Q: The target is UPF0102 protein IMX26_04415, a bacterial protein, and the binder is a minibinder of 68 residues.
Target sequence: MSYNIVLGARGEKLACKYLKHKGYKIIETNFRCKLGEIDIIAEHRDTLVFVEVKTRTGDKYGLPQEAITNHKKLKIKRTAQFYMASKHIDMQLFLFRFDCIALVLKKGSNRPEYFRHIKNIYL
Starting binder sequence: MMEKVLEDLAIIIKLARKYKLSERVREAANRFKSLVKNPENATERLLRFIAKQILKKIEKEIEEQKKQ

Predicted complex (target, then binder):
């Protein structure tokens, strides 16, 4: 198992813990379809929240929330649209949004050096 | 676990029979009924969320009807 896969899994676990502490309810993690994948699907109040988790170590350049390319933004959006359609969720009737959780982990520690929850990244 | 989802569905059906709802909300209720009957891989938490949103829309439409 590669270090990057393990690092990503640690980041997602911390993101879920954070979201639960903030009153989010986790619906599903690691949703995958032919169009792409979504790291965390959660609810908060009346809103369906699609969360991208970006994790890096402190030994890399750049902050994890660095700009998401237009191609990746389209891919995440199409994947969420597919999810909602497959669950009979009318996008004009239901509230939904896209968030990013960016964090930096130190080797050998589960306590992040940096953590930021950025809401509504598609607005 | 599905017991609470079925309770939510029963309430939605009761209100949809009692009140005139918009086409979009009525269709959402019908689609939810179909999903509950064949949930595939939808979790109870997702089904409860969907039911809650439909109920909120129904309640809002009922309130608007009482103002008229």
The structures and effects discussed here are all computed: likely, but not confirmed by any measurement. Take alanine 42 to glutamine, in the loop before the binder's third helix. How does that design compare with the start?

A: It ranks far lower, so the starting sequence remains the best design so far. Ala42 makes only slight contact with the target's Lys87. Gln42 lies against that lysine more fully, and the binder's Phe49 also gains contact with the target's Phe94. More contact does not bring a better prediction here. A plausible reason is that this spot suits a small side chain better than a longer, polar one.

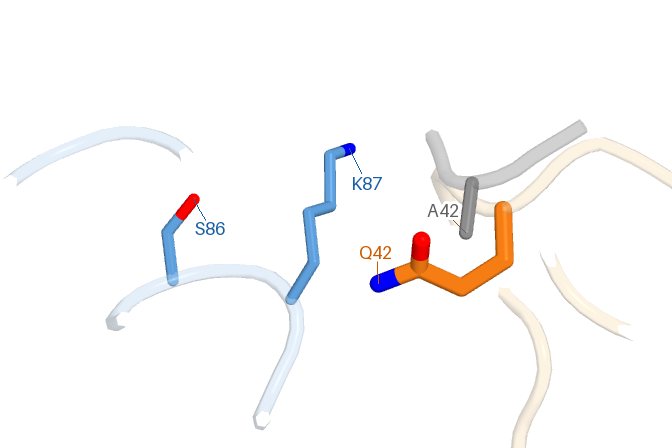
Close-up of alanine 42 to glutamine, with the old side chain in gray, the new one in orange and the target's Ser86 and Lys87 in blue. Dashes in these pictures mark polar contacts in a single prediction; the text follows the consensus of the predictions, so the two can differ.

Q: What about lysine 56 to glutamine, in helix 3? It removes a positive charge but keeps a polar side chain.

A: The substitution is predicted to be harmful, and it is not kept. Lys56 rests against the target's Asp46 and forms a salt bridge with it. Gln56 still reaches Asp46, but only through a hydrogen bond. The likely cost is the lost attraction between opposite charges, which a neutral side chain cannot replace.

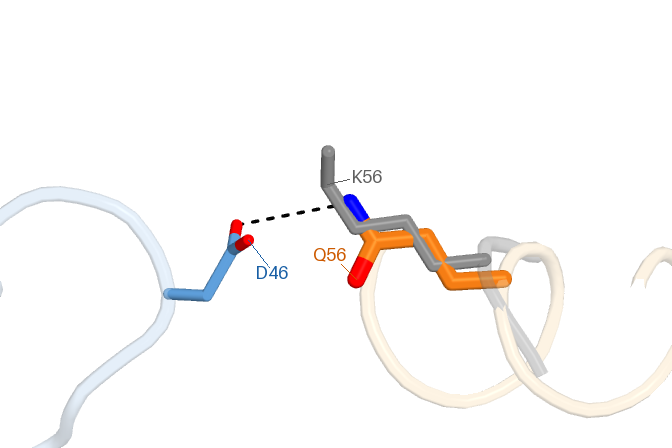
Close-up of lysine 56 to glutamine, with the target's Asp46.

Q: Helix 3 also carries leucine 46. What does leucine 46 to tryptophan do, trading a mid-sized nonpolar side chain for a much larger one?

A: This design is strongly disfavored by the calculation, and the starting sequence stays in place. Leu46 packs against the target's Ile27 and Lys87. With Trp46, the model no longer places the interface with confidence, so there are no new contacts to compare reliably. Tryptophan's size is the likeliest problem, since its nonpolar character alone should not be out of place beside Ile27.

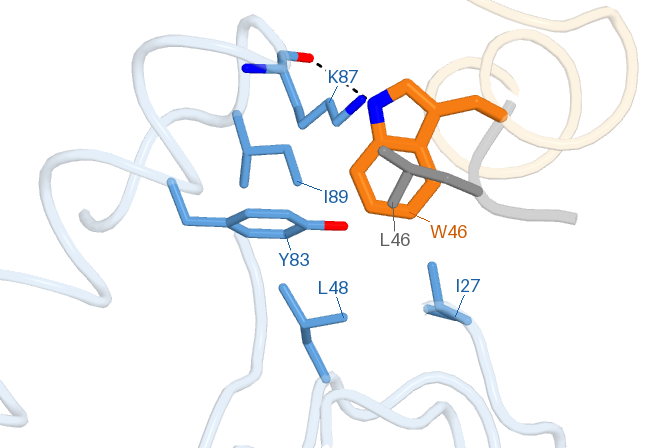
Close-up of leucine 46 to tryptophan, with the target's Ile27, Leu48, Tyr83, Lys87 and Ile89.

Q: Now lysine 57 to glutamate, near the end of the contacting part of helix 3. The charge is reversed. Does that matter?

A: It is predicted to bind worse, and Lys57 is retained. Both the old lysine and the new glutamate pack on the target's Leu93, and Phe49 of the binder even picks up contact with the target's Phe94. The listed contacts therefore do not explain the drop. All that can be said is that a negative charge gains no visible partner here.

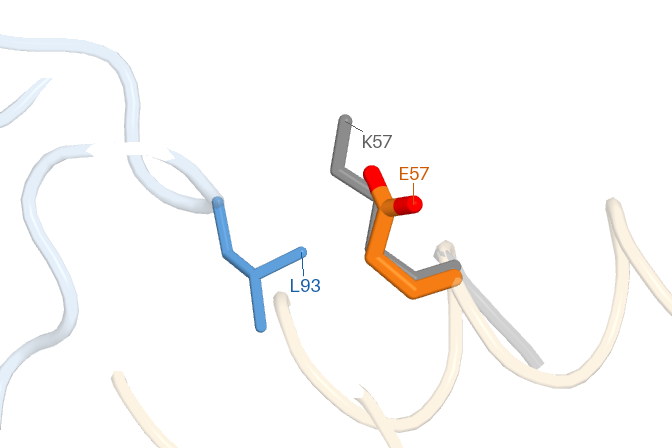
Close-up of lysine 57 to glutamate, with the target's Leu93.

Q: Consider arginine 24 to methionine, in helix 2. A long, charged side chain becomes a flexible, nonpolar one.

A: Methionine is expected to reduce affinity, so the best design so far keeps its arginine. Arg24 does several jobs at once: it forms a salt bridge with the target's Asp90, hydrogen-bonds to Gln92, and packs on Gln92 and Leu93. Met24 keeps only the packing on Leu93. The loss of the charged and polar partnerships probably outweighs what a nonpolar side chain can offer.

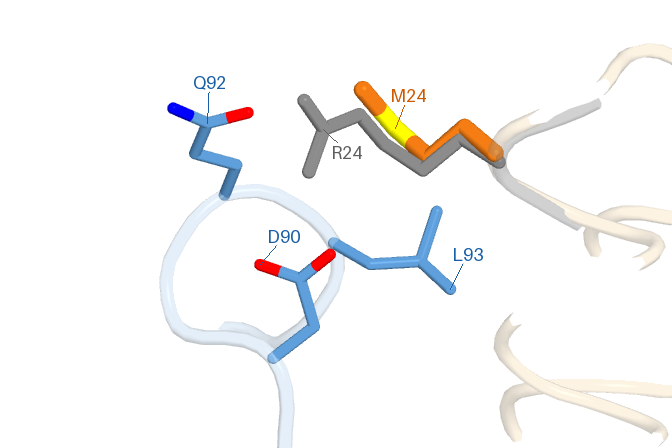
Close-up of arginine 24 to methionine, with the target's Asp90, Gln92 and Leu93.

Q: Back in helix 3, what follows from phenylalanine 49 to isoleucine? Both are nonpolar, but only one is aromatic.

A: The design ranks far lower and is dropped. Phe49 lies across four target residues: Glu43, Asp46, Thr47 and Leu48. With Ile49, the model gives no trustworthy placement of the binder, so its contacts cannot be read. The inference is that isoleucine, smaller and without a ring, cannot fill the space that phenylalanine covers.

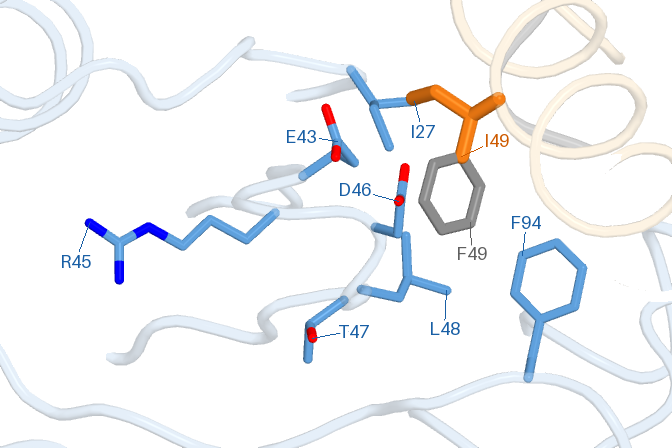
Close-up of phenylalanine 49 to isoleucine, with the target's Ile27, Glu43, Arg45, Asp46, Thr47, Leu48 and Phe94.

Q: The neighboring position offers another nonpolar side chain to test: isoleucine 50 to glutamine. How does a polar group fare there?

A: It is predicted to be harmless, ranking about level with the best design so far, but it is not carried forward. Ile50 packs on the target's Ile89 and Phe94. Gln50 keeps both contacts and adds a hydrogen bond from its side chain to the backbone of Lys87. Elsewhere, Phe49 gains contact with Phe94, and the binder's Gln53 gains a hydrogen bond to Asp46. The new polar contacts may simply offset the loss of a nonpolar side chain.

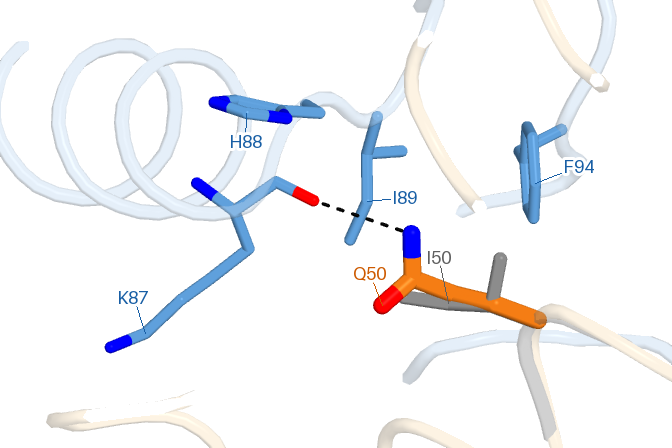
Close-up of isoleucine 50 to glutamine, with the target's Lys87, His88, Ile89 and Phe94.

Q: Return to position 57, this time with lysine 57 to tryptophan. Would a large aromatic side chain suit Leu93?

A: The calculation disfavors it, and Lys57 stays. Trp57 still packs on the target's Leu93, as the lysine does, and adds a side-chain hydrogen bond to that residue's backbone. On contacts alone it looks like a gain, so they do not account for the result. Tryptophan's bulk may be a poor fit here.

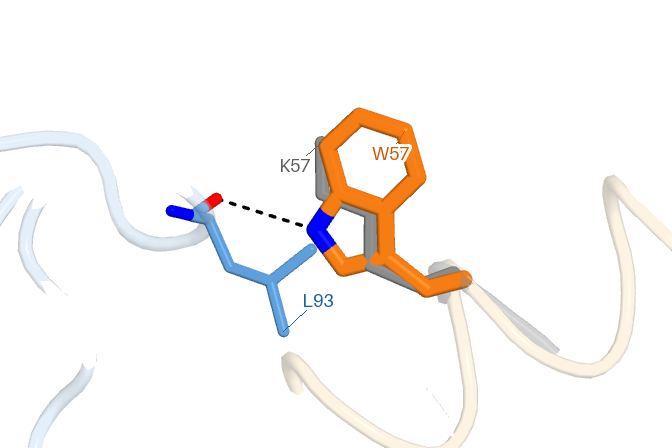
Close-up of lysine 57 to tryptophan, with the target's Leu93.

Q: And position 56 again, with lysine 56 to glutamate? This reverses the charge rather than just removing it.

A: This design ranks lower too, and is set aside. The lysine's packing and salt bridge with the target's Asp46 are gone, leaving Glu56 with only a marginal touch. The backbone of the binder's Asn41 does gain a hydrogen bond to the target's Lys87, but the prediction still falls. Two negative side chains would be expected to repel each other, which fits the retreat from Asp46.

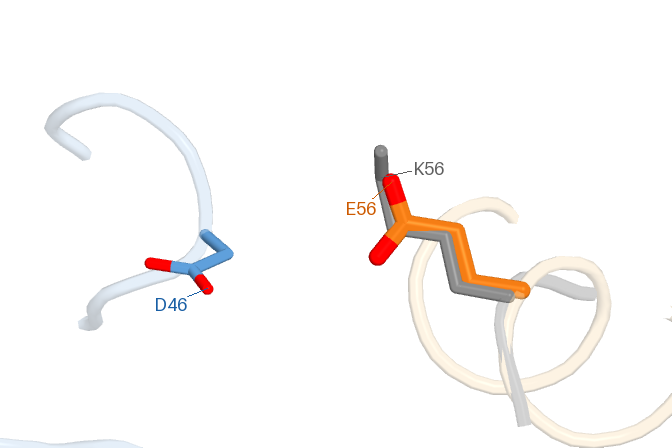
Close-up of lysine 56 to glutamate, with the target's Asp46.

Q: In helix 2, what does leucine 35 to glutamine do? The two side chains are similar in size but differ in polarity.

A: It is predicted to bind worse, and the leucine remains. Leu35 packs on the target's Lys87 and His88. Gln35 keeps the contact with His88 and exchanges its packing on Lys87 for a hydrogen bond to that residue's backbone. Ile54 of the binder gains contact with Phe94, while Arg31 loses its contact with His88. A nonpolar side chain seems to serve better here, even though glutamine finds a polar partner.

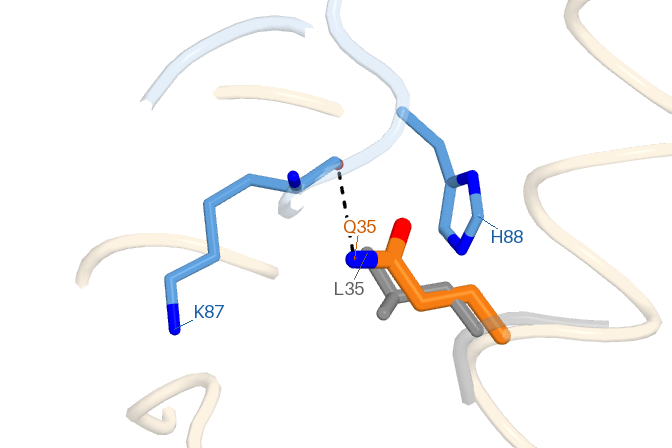
Close-up of leucine 35 to glutamine, with the target's Lys87 and His88.

Q: Next is arginine 45 to alanine, at the start of helix 3. It cuts a long, charged side chain down to a very small one. What is the effect?

A: The substitution is favored by the calculation and is carried forward, so the best design so far now has Ala45. The binder's Arg45 packs on the target's Lys25 and Ile27 and hydrogen-bonds to the backbone of Ile26, but it also places its positive charge close to that of Lys25. Ala45 keeps only the packing on Ile27. Nearby, Asn41's backbone gains a hydrogen bond to Lys87, and Thr43's side chain gains one to the backbone of Ile27. Relief from the like-charge repulsion probably helps.

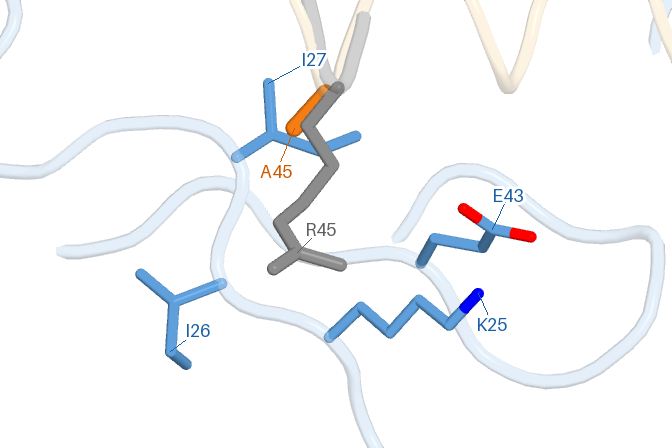
Close-up of arginine 45 to alanine, with the target's Lys25, Ile26, Ile27 and Glu43.

Q: With Ala45 in place, consider isoleucine 54 to tryptophan in helix 3. How does the larger side chain do?

A: It ranks far lower, and Ile54 is kept. The isoleucine only grazes the target's Phe94, whereas Trp54 packs on both Leu93 and Phe94. Lys57 of the binder also gains a hydrogen bond to the backbone of Leu93. The added contacts do not explain so large a drop; one possibility is that the side chain is too bulky for its surroundings.

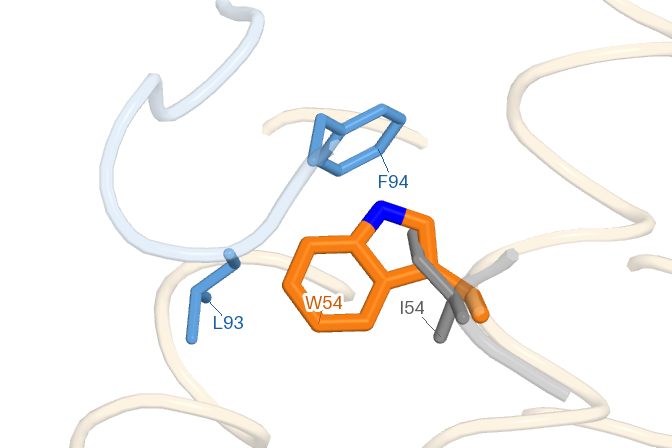
Close-up of isoleucine 54 to tryptophan, with the target's Leu93 and Phe94.

Q: Position 57 still holds its original lysine. What about lysine 57 to leucine?

A: This one is expected to enhance affinity, and Leu57 joins Ala45 in the best design so far. Before and after, the residue packs on the target's Leu93, so the contact list itself hardly changes. The chemistry suggests a reason: leucine is nonpolar like its partner, without the charge of lysine or glutamate or the bulk of tryptophan.

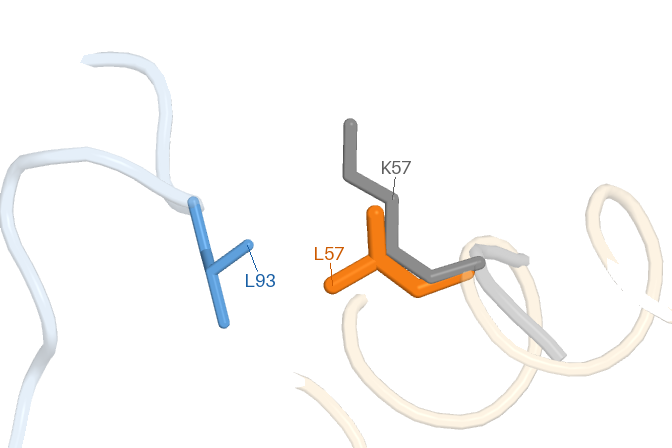
Close-up of lysine 57 to leucine, with the target's Leu93.

Q: What happens with phenylalanine 49 to proline, within helix 3?

A: The prediction is much worse, and Phe49 stays. The phenylalanine's packing on the target's Glu43, Asp46, Thr47 and Leu48 has no dependable replacement, because the model cannot settle on a confident interface with Pro49. Proline lacks the aromatic ring and also tends to disrupt helices, so either effect could contribute.

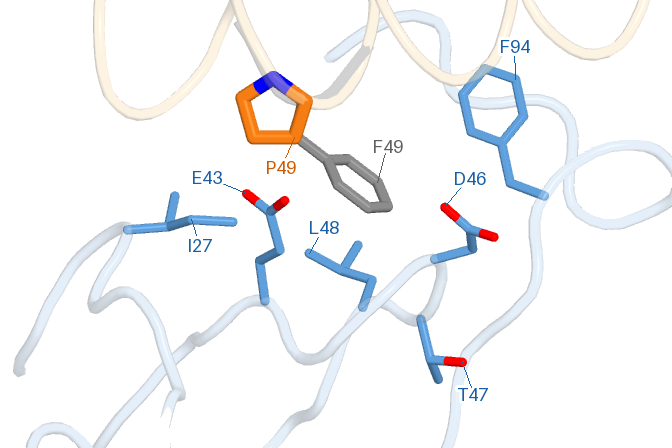
Close-up of phenylalanine 49 to proline, with the variant laid onto the earlier design's pose and the target's Ile27, Glu43, Asp46, Thr47, Leu48 and Phe94.

Q: Helix 2 has a small residue near the target at position 28. How does alanine 28 to methionine compare?

A: Methionine is predicted to be harmful, and Ala28 is retained. The alanine has only a faint contact with the target's Leu93. Met28 reaches Asp90, Leu93 and Phe94, and Phe49 gains contact with Phe94 as well. Yet the design ranks lower, which the contacts do not explain. The longer side chain may cost more to accommodate than its contacts return.

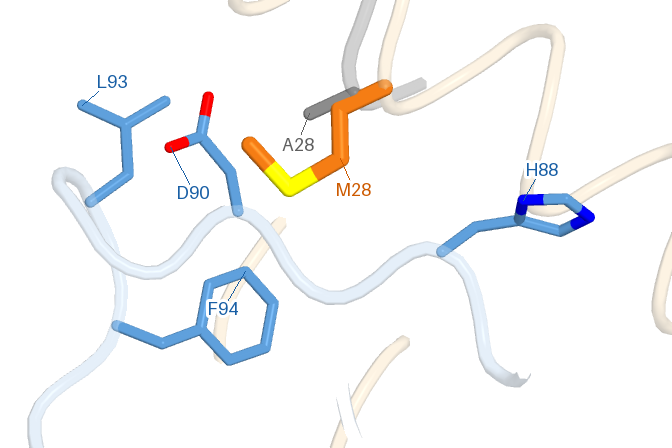
Close-up of alanine 28 to methionine, with the target's His88, Asp90, Leu93 and Phe94.

Q: Now glutamine 53 to isoleucine, in helix 3. It gives up a polar side chain for a branched, nonpolar one. Is that a good trade?

A: It is predicted to bind better, and Ile53 is carried forward alongside Ala45 and Leu57. Gln53 packs on the target's Asp46 and Phe94 and hydrogen-bonds to Asp46. Ile53 loses that hydrogen bond but keeps the packing on both. Around it, Phe49 gains contact with Phe94, while Lys52 gains a salt bridge with Asp46 and a hydrogen bond to the backbone of the target's Arg45. A nonpolar side chain is a natural match for Phe94, and the neighboring gains may help too.

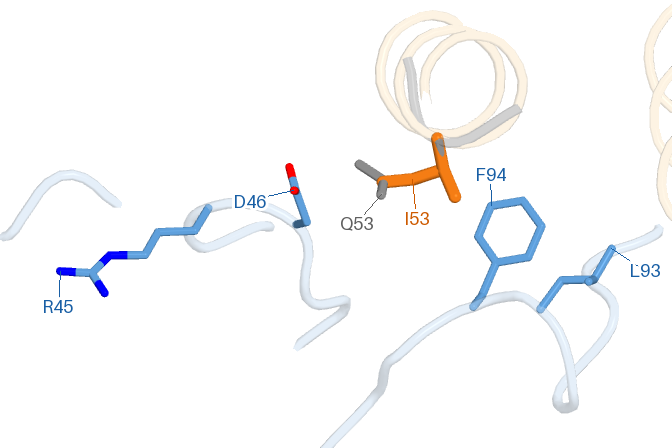
Close-up of glutamine 53 to isoleucine, with the target's Arg45, Asp46, Leu93 and Phe94.

Q: Position 46 comes up again with leucine 46 to phenylalanine. This aromatic side chain is smaller than tryptophan. Does it fit?

A: It is strongly disfavored, so Leu46 stays. In the current best design, the leucine packs on the target's Ile27, Tyr83 and Lys87. Phe46 keeps those contacts and adds Met84 and Ile89, and Ala42 gains contact with Lys87. In exchange, Arg31 and Leu35 both lose their packing on His88, and Asn41's backbone loses its hydrogen bond to Lys87. The larger ring may displace the surrounding contacts, in keeping with the poor result for tryptophan.

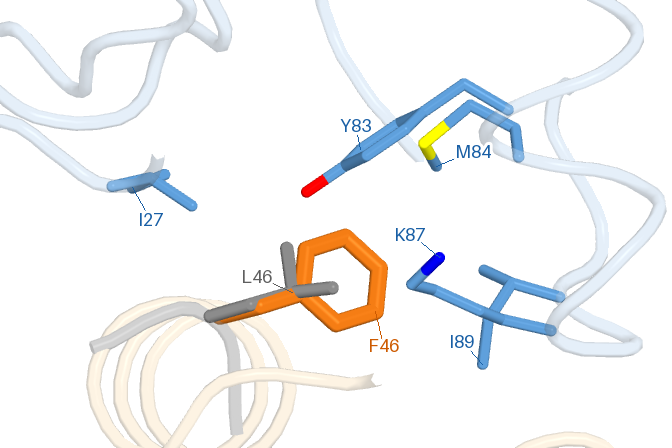
Close-up of leucine 46 to phenylalanine, with the target's Ile27, Tyr83, Met84, Lys87 and Ile89.

Q: And asparagine 41 to lysine, in the loop before helix 3?

A: The design ranks about the same, and asparagine is kept. Residue 41 touches the target through its backbone, which hydrogen-bonds to Lys87 with either side chain. Since that contact does not depend on the side chain, a near-neutral outcome makes sense.

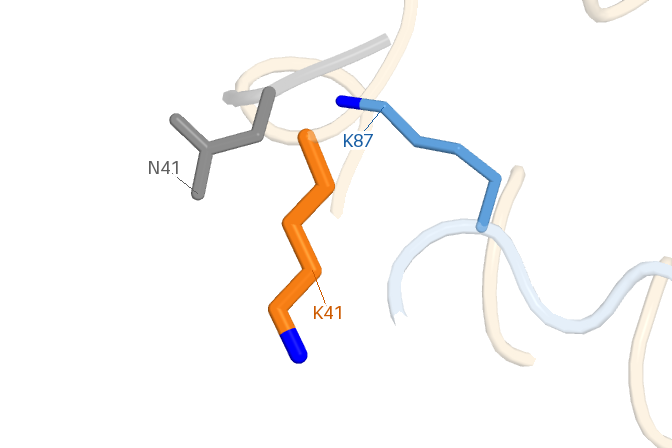
Close-up of asparagine 41 to lysine, with the target's Lys87.

Q: Which design is the overall best, then, and what sets it apart from the start?

A: It is the design with arginine 45 to alanine, lysine 57 to leucine and glutamine 53 to isoleucine. It ranks far higher than the starting design, and its modelled interface is confident.
Final binder sequence: MMEKVLEDLAIIIKLARKYKLSERVREAANRFKSLVKNPENATEALLRFIAKIILKLIEKEIEEQKKQ

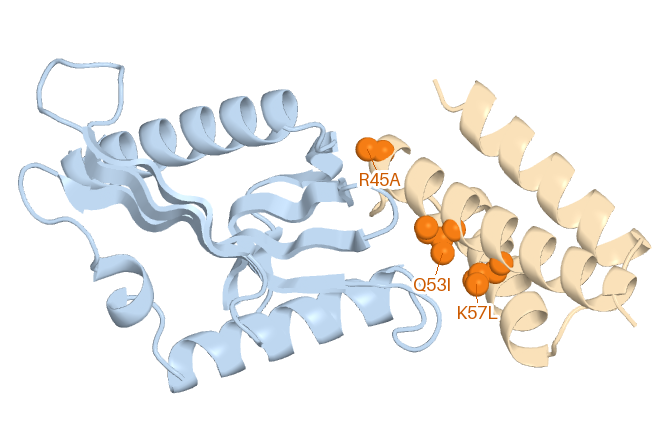
The whole final complex, with the target in pale blue, the binder in pale orange and the side chains that differ from the start shown as orange spheres.

Q: What does this target want from a binder?

A: The predictions favor a third helix with a nonpolar face and well-placed positive charges. Phe49 is central: neither isoleucine nor proline replaces it. Position 46 calls for leucine, as both larger aromatic side chains fare far worse. Positions 53 and 57 favor nonpolar, mid-sized side chains beside the target's Phe94 and Leu93, while position 50 tolerates either isoleucine or glutamine.

Charge matters where a partner is waiting. Lys56 suits the target's Asp46 better than glutamine or glutamate does, and Arg24 is preferred to methionine near Asp90 and Gln92. Lys52 also forms salt bridges, with Glu43 and Asp46, though no substitution tests it. By contrast, a positive charge at position 45 sits near the target's Lys25, and a small alanine is favored there.

In helix 2, Leu35 is preferred to glutamine. The predictions also advise against enlarging Ala28, Ala42 or Ile54, at least with the side chains tried, even though each substitution adds contacts. That is the broader lesson: extra contacts alone do not make a better design. Size, polarity and charge also have to suit the place where the side chain sits.